Substitutions in a nanobody against TOL2_C16190

The target is the bacterial putative regulatory protein TOL2_C16190, or possibly one domain of it: MEPLLLNIGFGNTIVADKIVAILSPNSSPMKRVKDEAKEEKRLIDVTHGRKTRAIIIMESNHVILSSIQPETVSQRFESLVKKEEE

The starting nanobody, numbered sequentially like the target: QVQLQESGGGLVQAGGSLRLSCAASGSIFSNYVMGWYRQAPGKQRELLASIYLDWLTDYADSVKDRFTISRDNAKNTVYLQINSLKPEDTAVYYCNSAKIFFGTERYPYWGQGTQVTVSS

Structure prediction before any mutation:
């Protein structure tokens, strides 16, 4: 079974089935979430120095920071799901 | 199929406490966000608490001082501890699981609900 891969910018992909949530960086506890993940070496920053626009929680407990627009992430995910239904 | 089964509801006097349980079956439990909602007669369903994996929790302001969500991955069960209950907490309480994209639920699964009735 081949995993579905979600593009999260700059040539980076993640396994869509392993995503728990995609959150706004402005959501209530996100500073703490980022700080704890960094301290525990679970933070993966793929923003390449640009503004964080998405915080992705993975089933493995990794926290991924991405700079792609929320609408773009959502559209890409929906496209993967529709393709699988075909 | 994924199935969610709530339990632990009942009749309780004001000021009392209950612990609600949500047992999950199926293979998708670990990659979904678990949440608790309630719906009183004639009102819209209200999100109370969410837990991401086993550690990241978020609460509605109306309940954050009285309600606690927790998760036992070994039992595939999520709990809602509801303390200092008031008559206005009377509702059917629902467990759900979903993926959460920017505050929006995706691919939700719902239990059938458990009634909580708080008498004065």

All structures and binding effects here are computed predictions, and none has been measured.

The first step is Y52E/K99Y, and with it the binder is predicted to attach far less firmly than the starting design, which remains the current lead. Binder Tyr52 normally rests on target Ala21 and Leu23, while Lys99 hydrogen-bonds to the target's Ile19 backbone. The variant cannot be placed reliably, perhaps because glutamate puts a charge on a nonpolar patch and tyrosine cannot mimic lysine's flexible donor.

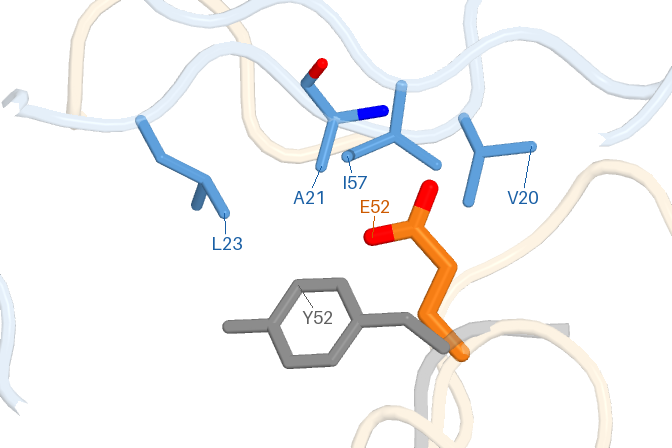
Y52E overlaid on the earlier pose near Val20, Ala21, Leu23 and Ile57, with the old side chain gray, the new one orange and target residues blue. Dashes in these pictures mark polar contacts in a single prediction; the description keeps to bonds found in a majority of the models.

Next comes D54R/F101L, and predicted binding moves upward, making this the current lead. In CDR2, Asp54 has no lasting contact, whereas arginine just grazes target Asn61. In CDR3, Leu101 keeps the phenylalanine's contacts with target Ile22 and Phe77 but loses Ile19. The binder also shifts, bringing its Asn31 against target Val20, Ile57 and Asn61, so neither substitution can be credited on this step alone.

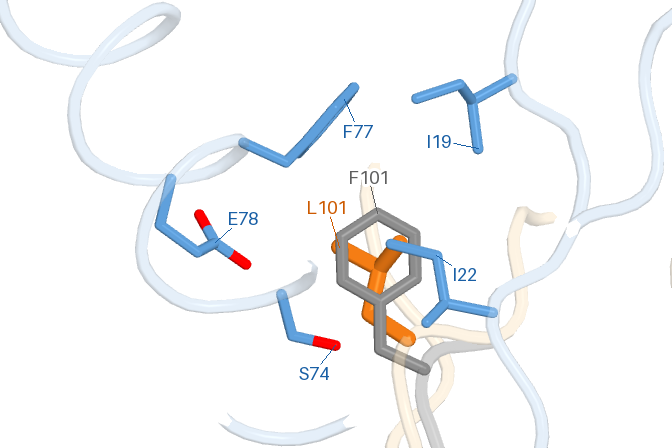
F101L beside target Ile19, Ile22 and Phe77.

Between the current lead and I100R/L101K/R106K/Y107N, the model prefers the lead by far. The variant has no dependable pose. The lead's Ile100 touches target Ala21 and Leu23, its Leu101 and Tyr107 lie against target Phe77, and its Arg106 pairs with target Glu78. Replacing so much nonpolar surface with charged and polar groups probably undermines CDR3.

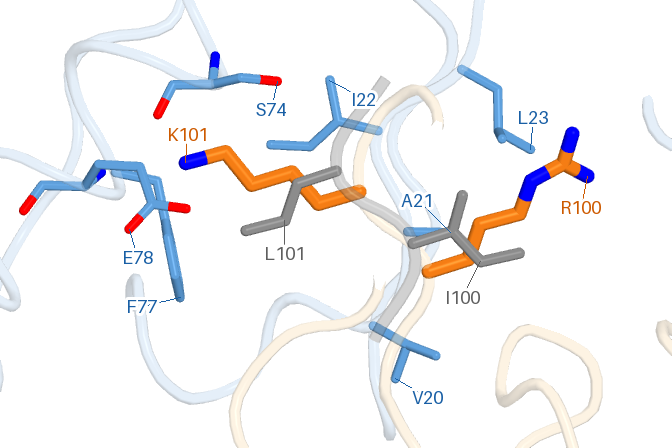
I100R/L101K overlaid on the earlier pose near target Ala21, Ile22, Leu23 and Phe77.

For L53G/D58E/F102L/E105Q, we'd expect stronger binding, and all four substitutions carry forward. Position 53 gives up its packing on target Met30, while the longer Glu58 reaches a hydrogen bond with target Ser28 that aspartate lacked. Leu102 keeps its backbone bond to target Ile22 and its contacts with Pro70 and Glu71, adding Leu23 and Ser24. Position 105 has no steady contact either way. The pose shifts too, so the source of the gain is uncertain.

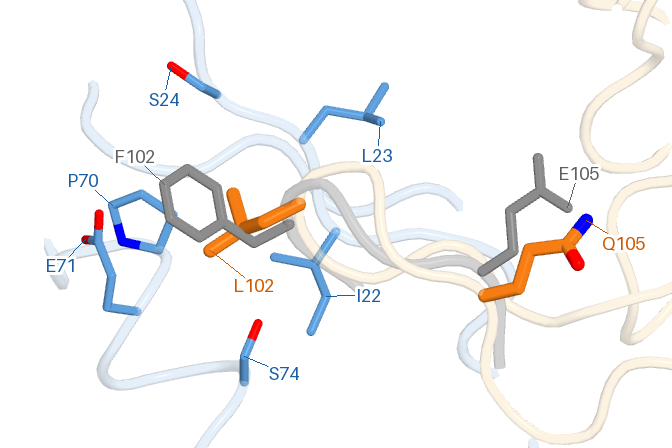
F102L/E105Q with target Ile22, Leu23, Ser24, Pro70 and Glu71.

Carrying R54D/E58D/L101F/L102D, the binder is predicted to hold much less firmly, and no convincing pose emerges. The lead's Arg54 lies against target Asn61, Glu58 bonds to target Ser28, and Leu101 touches target Ile22 and Phe77. Asp102 is a plausible culprit, since it would put a negative charge where leucine meets target Pro70 and the acidic Glu71.

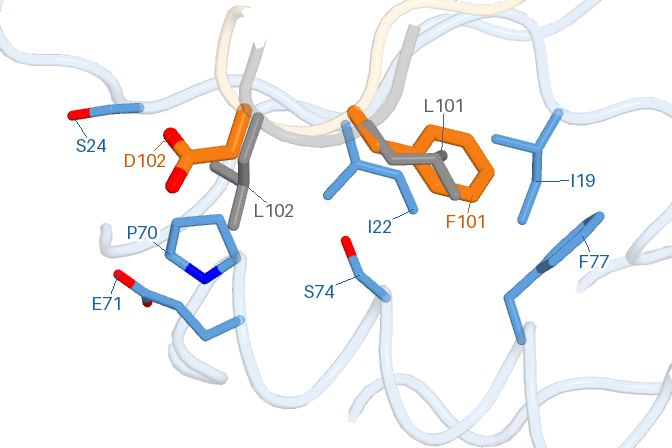
L102D/L101F near target Ile22, Pro70, Glu71 and Phe77.

After T57V/I100V, modelled binding drops sharply. Val100 retains isoleucine's backbone hydrogen bonds to target Val20 and Ile22. Position 57 loses only a faint contact with target Arg32, and binder Ser30 loses its bond to target Glu59. These modest changes don't readily explain so large a drop.

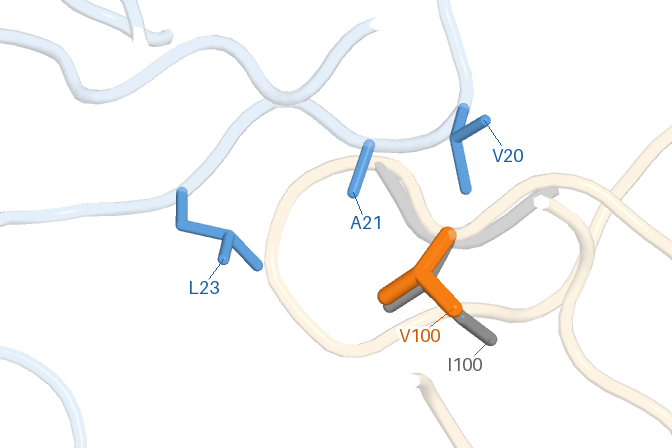
I100V beside target Val20, Ala21 and Leu23.

Of the current lead and R54D/L102P, the lead is easily the better predicted binder. The variant has no trustworthy placement. The lead's Leu102 bonds backbone to backbone with target Ile22, and proline, rigid and lacking an amide hydrogen, could disrupt that pairing. Replacing Arg54, which rests on target Asn61, may contribute.

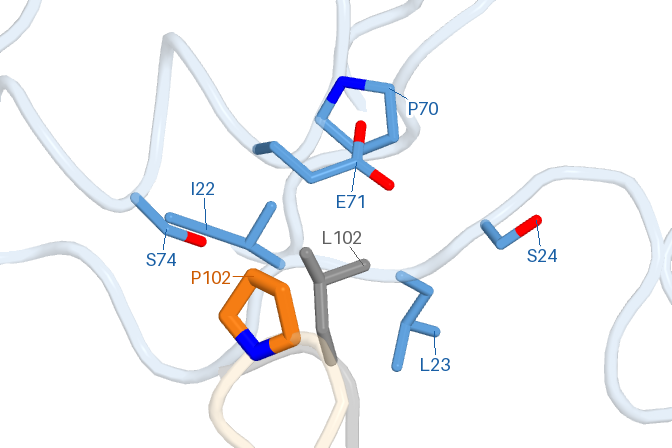
L102P overlaid on the earlier pose near target Ile22, Pro70 and Glu71.

For L101F alone, we'd expect far stronger binding, and it becomes the current lead. The restored phenylalanine keeps leucine's contacts with target Ile22 and Phe77 and also reaches Ser74, while binder Tyr52 gains contacts with target Val20 and Ile57. The aromatic ring probably fills this site better. That suggests the second step improved despite F101L, and that Phe101 was not the trouble in the fifth.

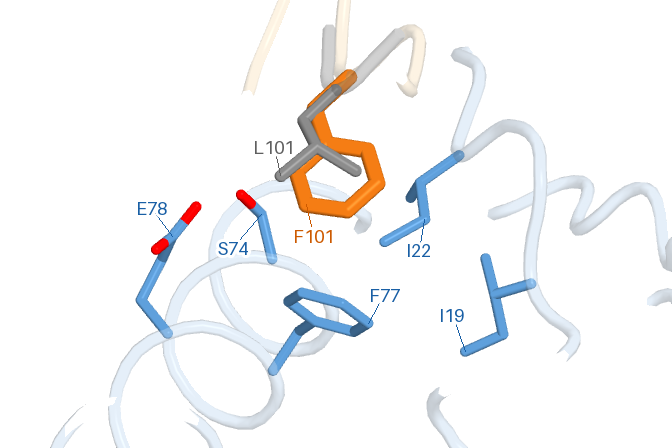
L101F beside target Ile22, Ser74 and Phe77.

With G53L/E58D, the binder is predicted to attach less firmly. Leu53 packs against target Ile57, where glycine only skims the surface, but the pose shifts and binder Asn31 leaves target Asp17. The lead's Glu58 now forms a salt bridge with target Arg32, which the shorter aspartate apparently cannot reach.

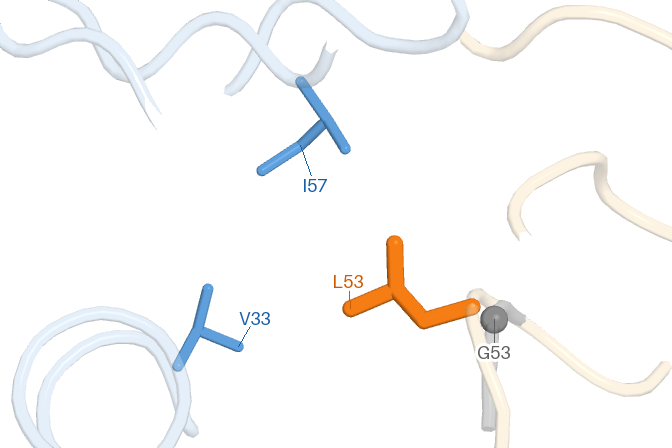
G53L near target Val33 and Ile57, with the old binder overlaid on the new pose.

Per the model, G53P/L102Y moves binding downward. Pro53 gains packing on target Val20, and Tyr102 keeps leucine's contacts while adding target Ser24 and a hydrogen bond to Glu71. Again, though, the binder shifts, its Asn31 leaving target Asp17 and its Val33 leaving Val20. Both replacements of Gly53 come with these losses, hinting that glycine helps the lead sit as it does.

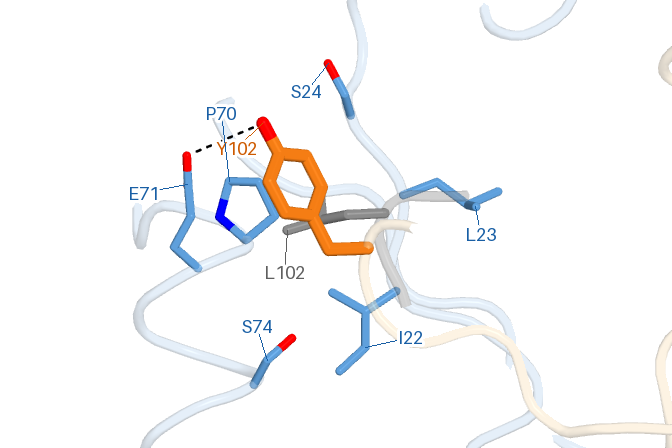
L102Y beside target Ser24, Pro70 and Glu71.

Between the current lead and S30D, the lead is the much better predicted binder. Ser30 in CDR1 hydrogen-bonds to target Glu59, whereas aspartate makes no lasting contact, and binder Tyr52 loses target Ile57 and Asn61. The likely reason is that a carboxylate cannot replace the hydroxyl as a donor and is repelled by the glutamate.

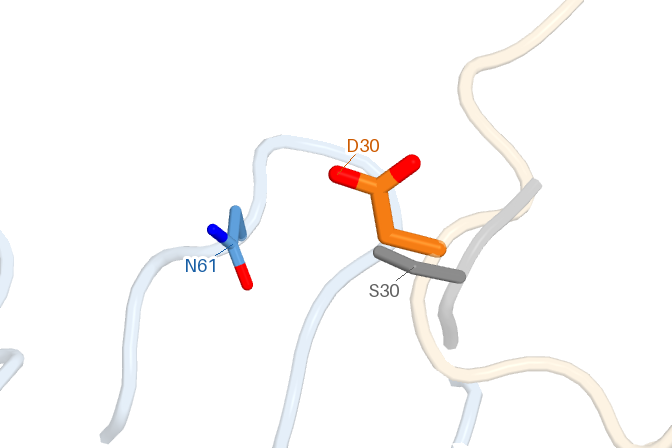
S30D with target Asn61, the old binder overlaid on the new pose.

For R54D/I100N/L102F/Y107R, we'd expect much weaker binding. The lead's Arg54 now has a salt bridge with target Glu59 and backbone bonds to Glu59 and Asn61, all lost with aspartate. Arg107 abandons tyrosine's contacts with target Phe77, Glu78 and Val81 and pairs with Asp17 instead. Asn100 and Phe102 keep their backbone bonds in the shifted pose, so positions 54 and 107 are the likelier causes.

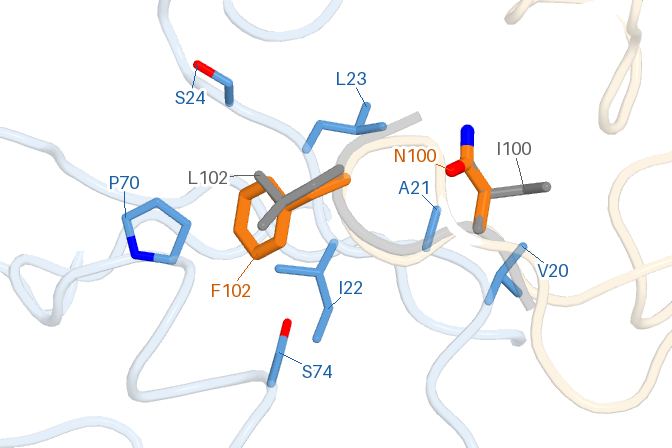
L102F/I100N near target Val20, Ile22, Leu23 and Pro70.

Carrying Y107N, the binder is predicted to attach far less firmly. Tyr107 lays its ring on target Phe77 and Val81 and hydrogen-bonds to Glu78, while asparagine keeps none of this. It seems too short and polar for this face of the target's helix.

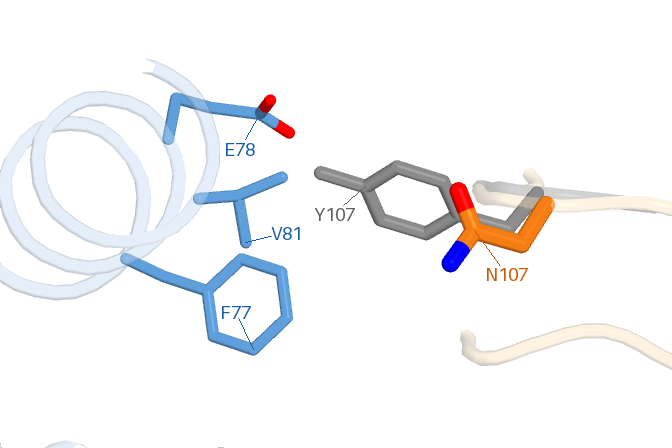
Y107N beside target Phe77, Glu78 and Val81.

After W55A/I100L, predicted binding falls steeply. Binder Trp55 covers target Arg42 and Asn61, whereas alanine hardly reaches Asn61, and the salt bridge from binder Glu58 to target Arg32 disappears. Leu100 keeps its backbone bonds and adds a contact with target Leu23. Losing the broad indole looks the likelier cause, though it is not tested alone.

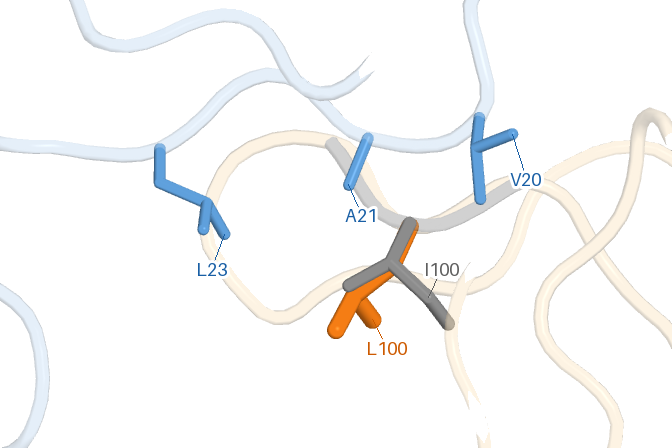
I100L beside target Val20, Ala21 and Leu23.

Of the current lead and Y32W/Y52M/I100M/L102F, the model strongly favors the lead. The variant has no reliable pose to inspect. The lead's Tyr32 only brushes target Val20, but Tyr52 covers target Val20, Ala21 and Ile57, which flexible methionine may do poorly. Positions 100 and 102, both paired with the target's backbone, change too, so blame cannot be assigned.

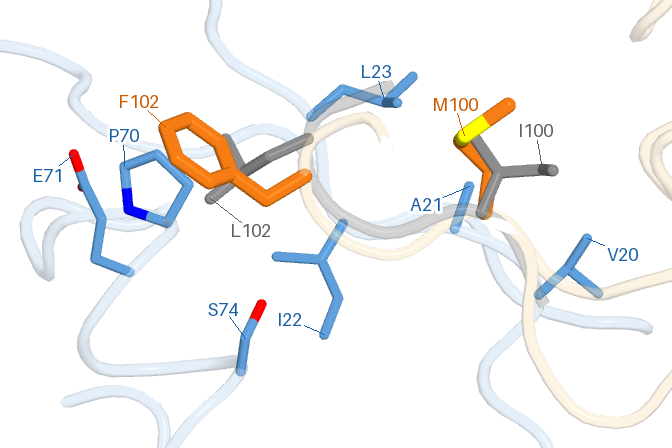
L102F/I100M near target Val20, Ile22, Pro70 and Glu71.

For F101V/R106E, we'd expect far weaker binding. Val101 still touches target Ile22, Ser74 and Phe77, though with less surface to offer than phenylalanine. At 106, a salt bridge with target Glu78 gives way to two negative charges close together, which presumably adds repulsion to poorer packing.

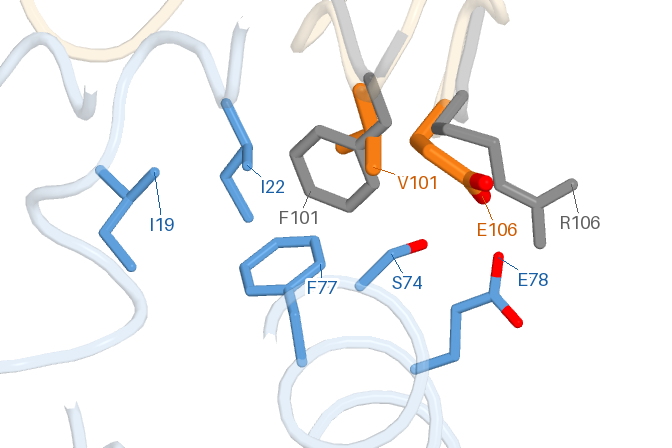
F101V/R106E near target Ile22, Ser74, Phe77 and Glu78.

With R54Y/I100Y/L102W/Y107K, the binder is predicted to hold much less firmly, and its placement is uncertain. Tyr54 cannot form arginine's salt bridge with target Glu59, and Lys107 has no ring for target Phe77. Bulky aromatics at 100 and 102 may also crowd the backbone pairing around target Ile22.

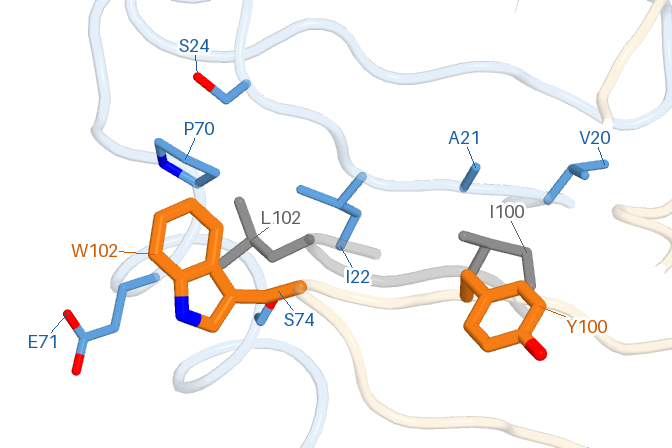
L102W/I100Y near target Val20, Ile22 and Pro70.

Per the model, W55Y/F101D sends binding far downward, with no credible pose. Tyrosine might partly replace Trp55 against target Arg42 and Asn61. Aspartate looks harder to accommodate, since it would bury a charge where Phe101 meets target Ile22 and Phe77.

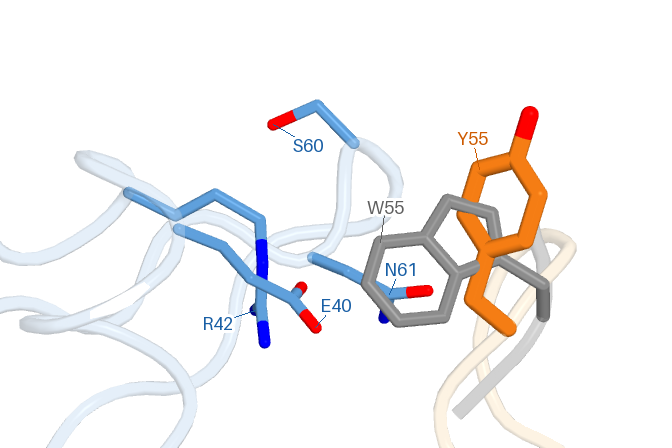
W55Y overlaid on the earlier pose near target Arg42 and Asn61.

Between the current lead and I100Q/F101W, the lead is the better predicted binder by a wide margin. The variant cannot be positioned with confidence. Tryptophan may be too large for Phe101's place against target Ile22, Ser74 and Phe77, or glutamine may support Ile100's backbone pairing less well.

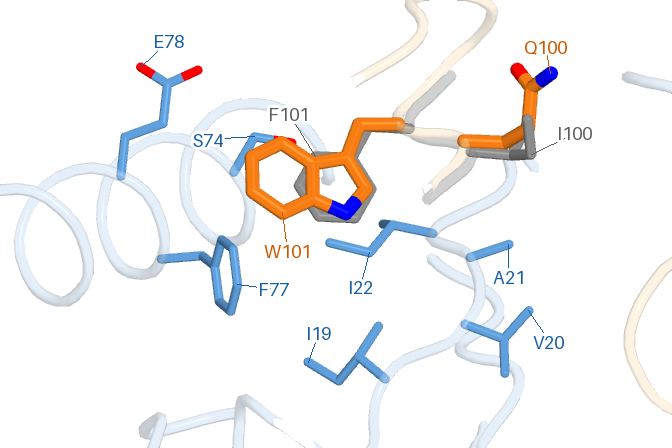
F101W/I100Q near target Val20, Ile22, Ser74 and Phe77.

The best design overall is the lead from the L101F step, predicted to bind far better than the start and with a confidently modelled interface. It carries L53G/D54R/D58E/F102L/E105Q, with the original Phe101 back in place.

Its sequence is: QVQLQESGGGLVQAGGSLRLSCAASGSIFSNYVMGWYRQAPGKQRELLASIYGRWLTEYADSVKDRFTISRDNAKNTVYLQINSLKPEDTAVYYCNSAKIFLGTQRYPYWGQGTQVTVSS

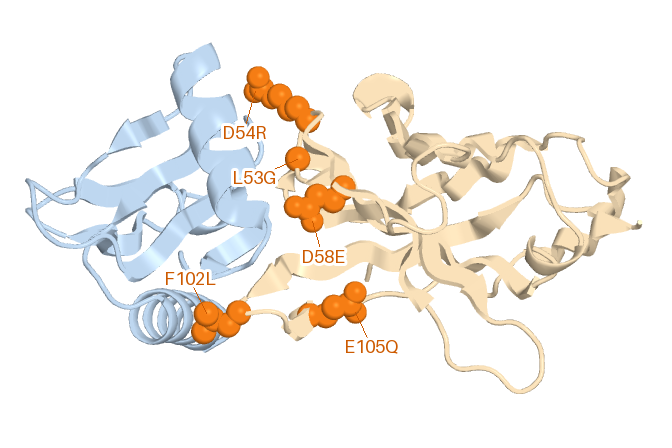
The final complex, with the target pale blue, the binder pale orange and side chains that differ from the start as orange spheres.

The predictions favor a CDR3 whose backbone, at Ile100 and Leu102, pairs with the target's strand at Val20 and Ile22. Beside it they favor Phe101 against target Ile22 and Phe77, and Tyr107 against Phe77, Glu78 and Val81. Together with a small hydrogen-bond donor at binder position 30 for target Glu59, these two aromatics are the preferences backed by single substitutions.

The remaining preferences rest on combined changes. The model favors aromatic Tyr52 over target Val20, Ala21 and Ile57, Trp55 against target Arg42 and Asn61, and glycine at 53. It also favors complementary charges, with binder Arg54 facing Glu59, Arg106 facing Glu78 and Glu58 reaching Arg32, while Lys99 bonds to the target's backbone. It argues against acidic side chains at 30, 54 and 106, charges or proline in the stretch from 100 to 102, and shrinking the aromatics at 101 and 107. Every variant that replaces Ile100 is predicted to do worse, though always alongside other substitutions, so isoleucine remains the cautious choice there.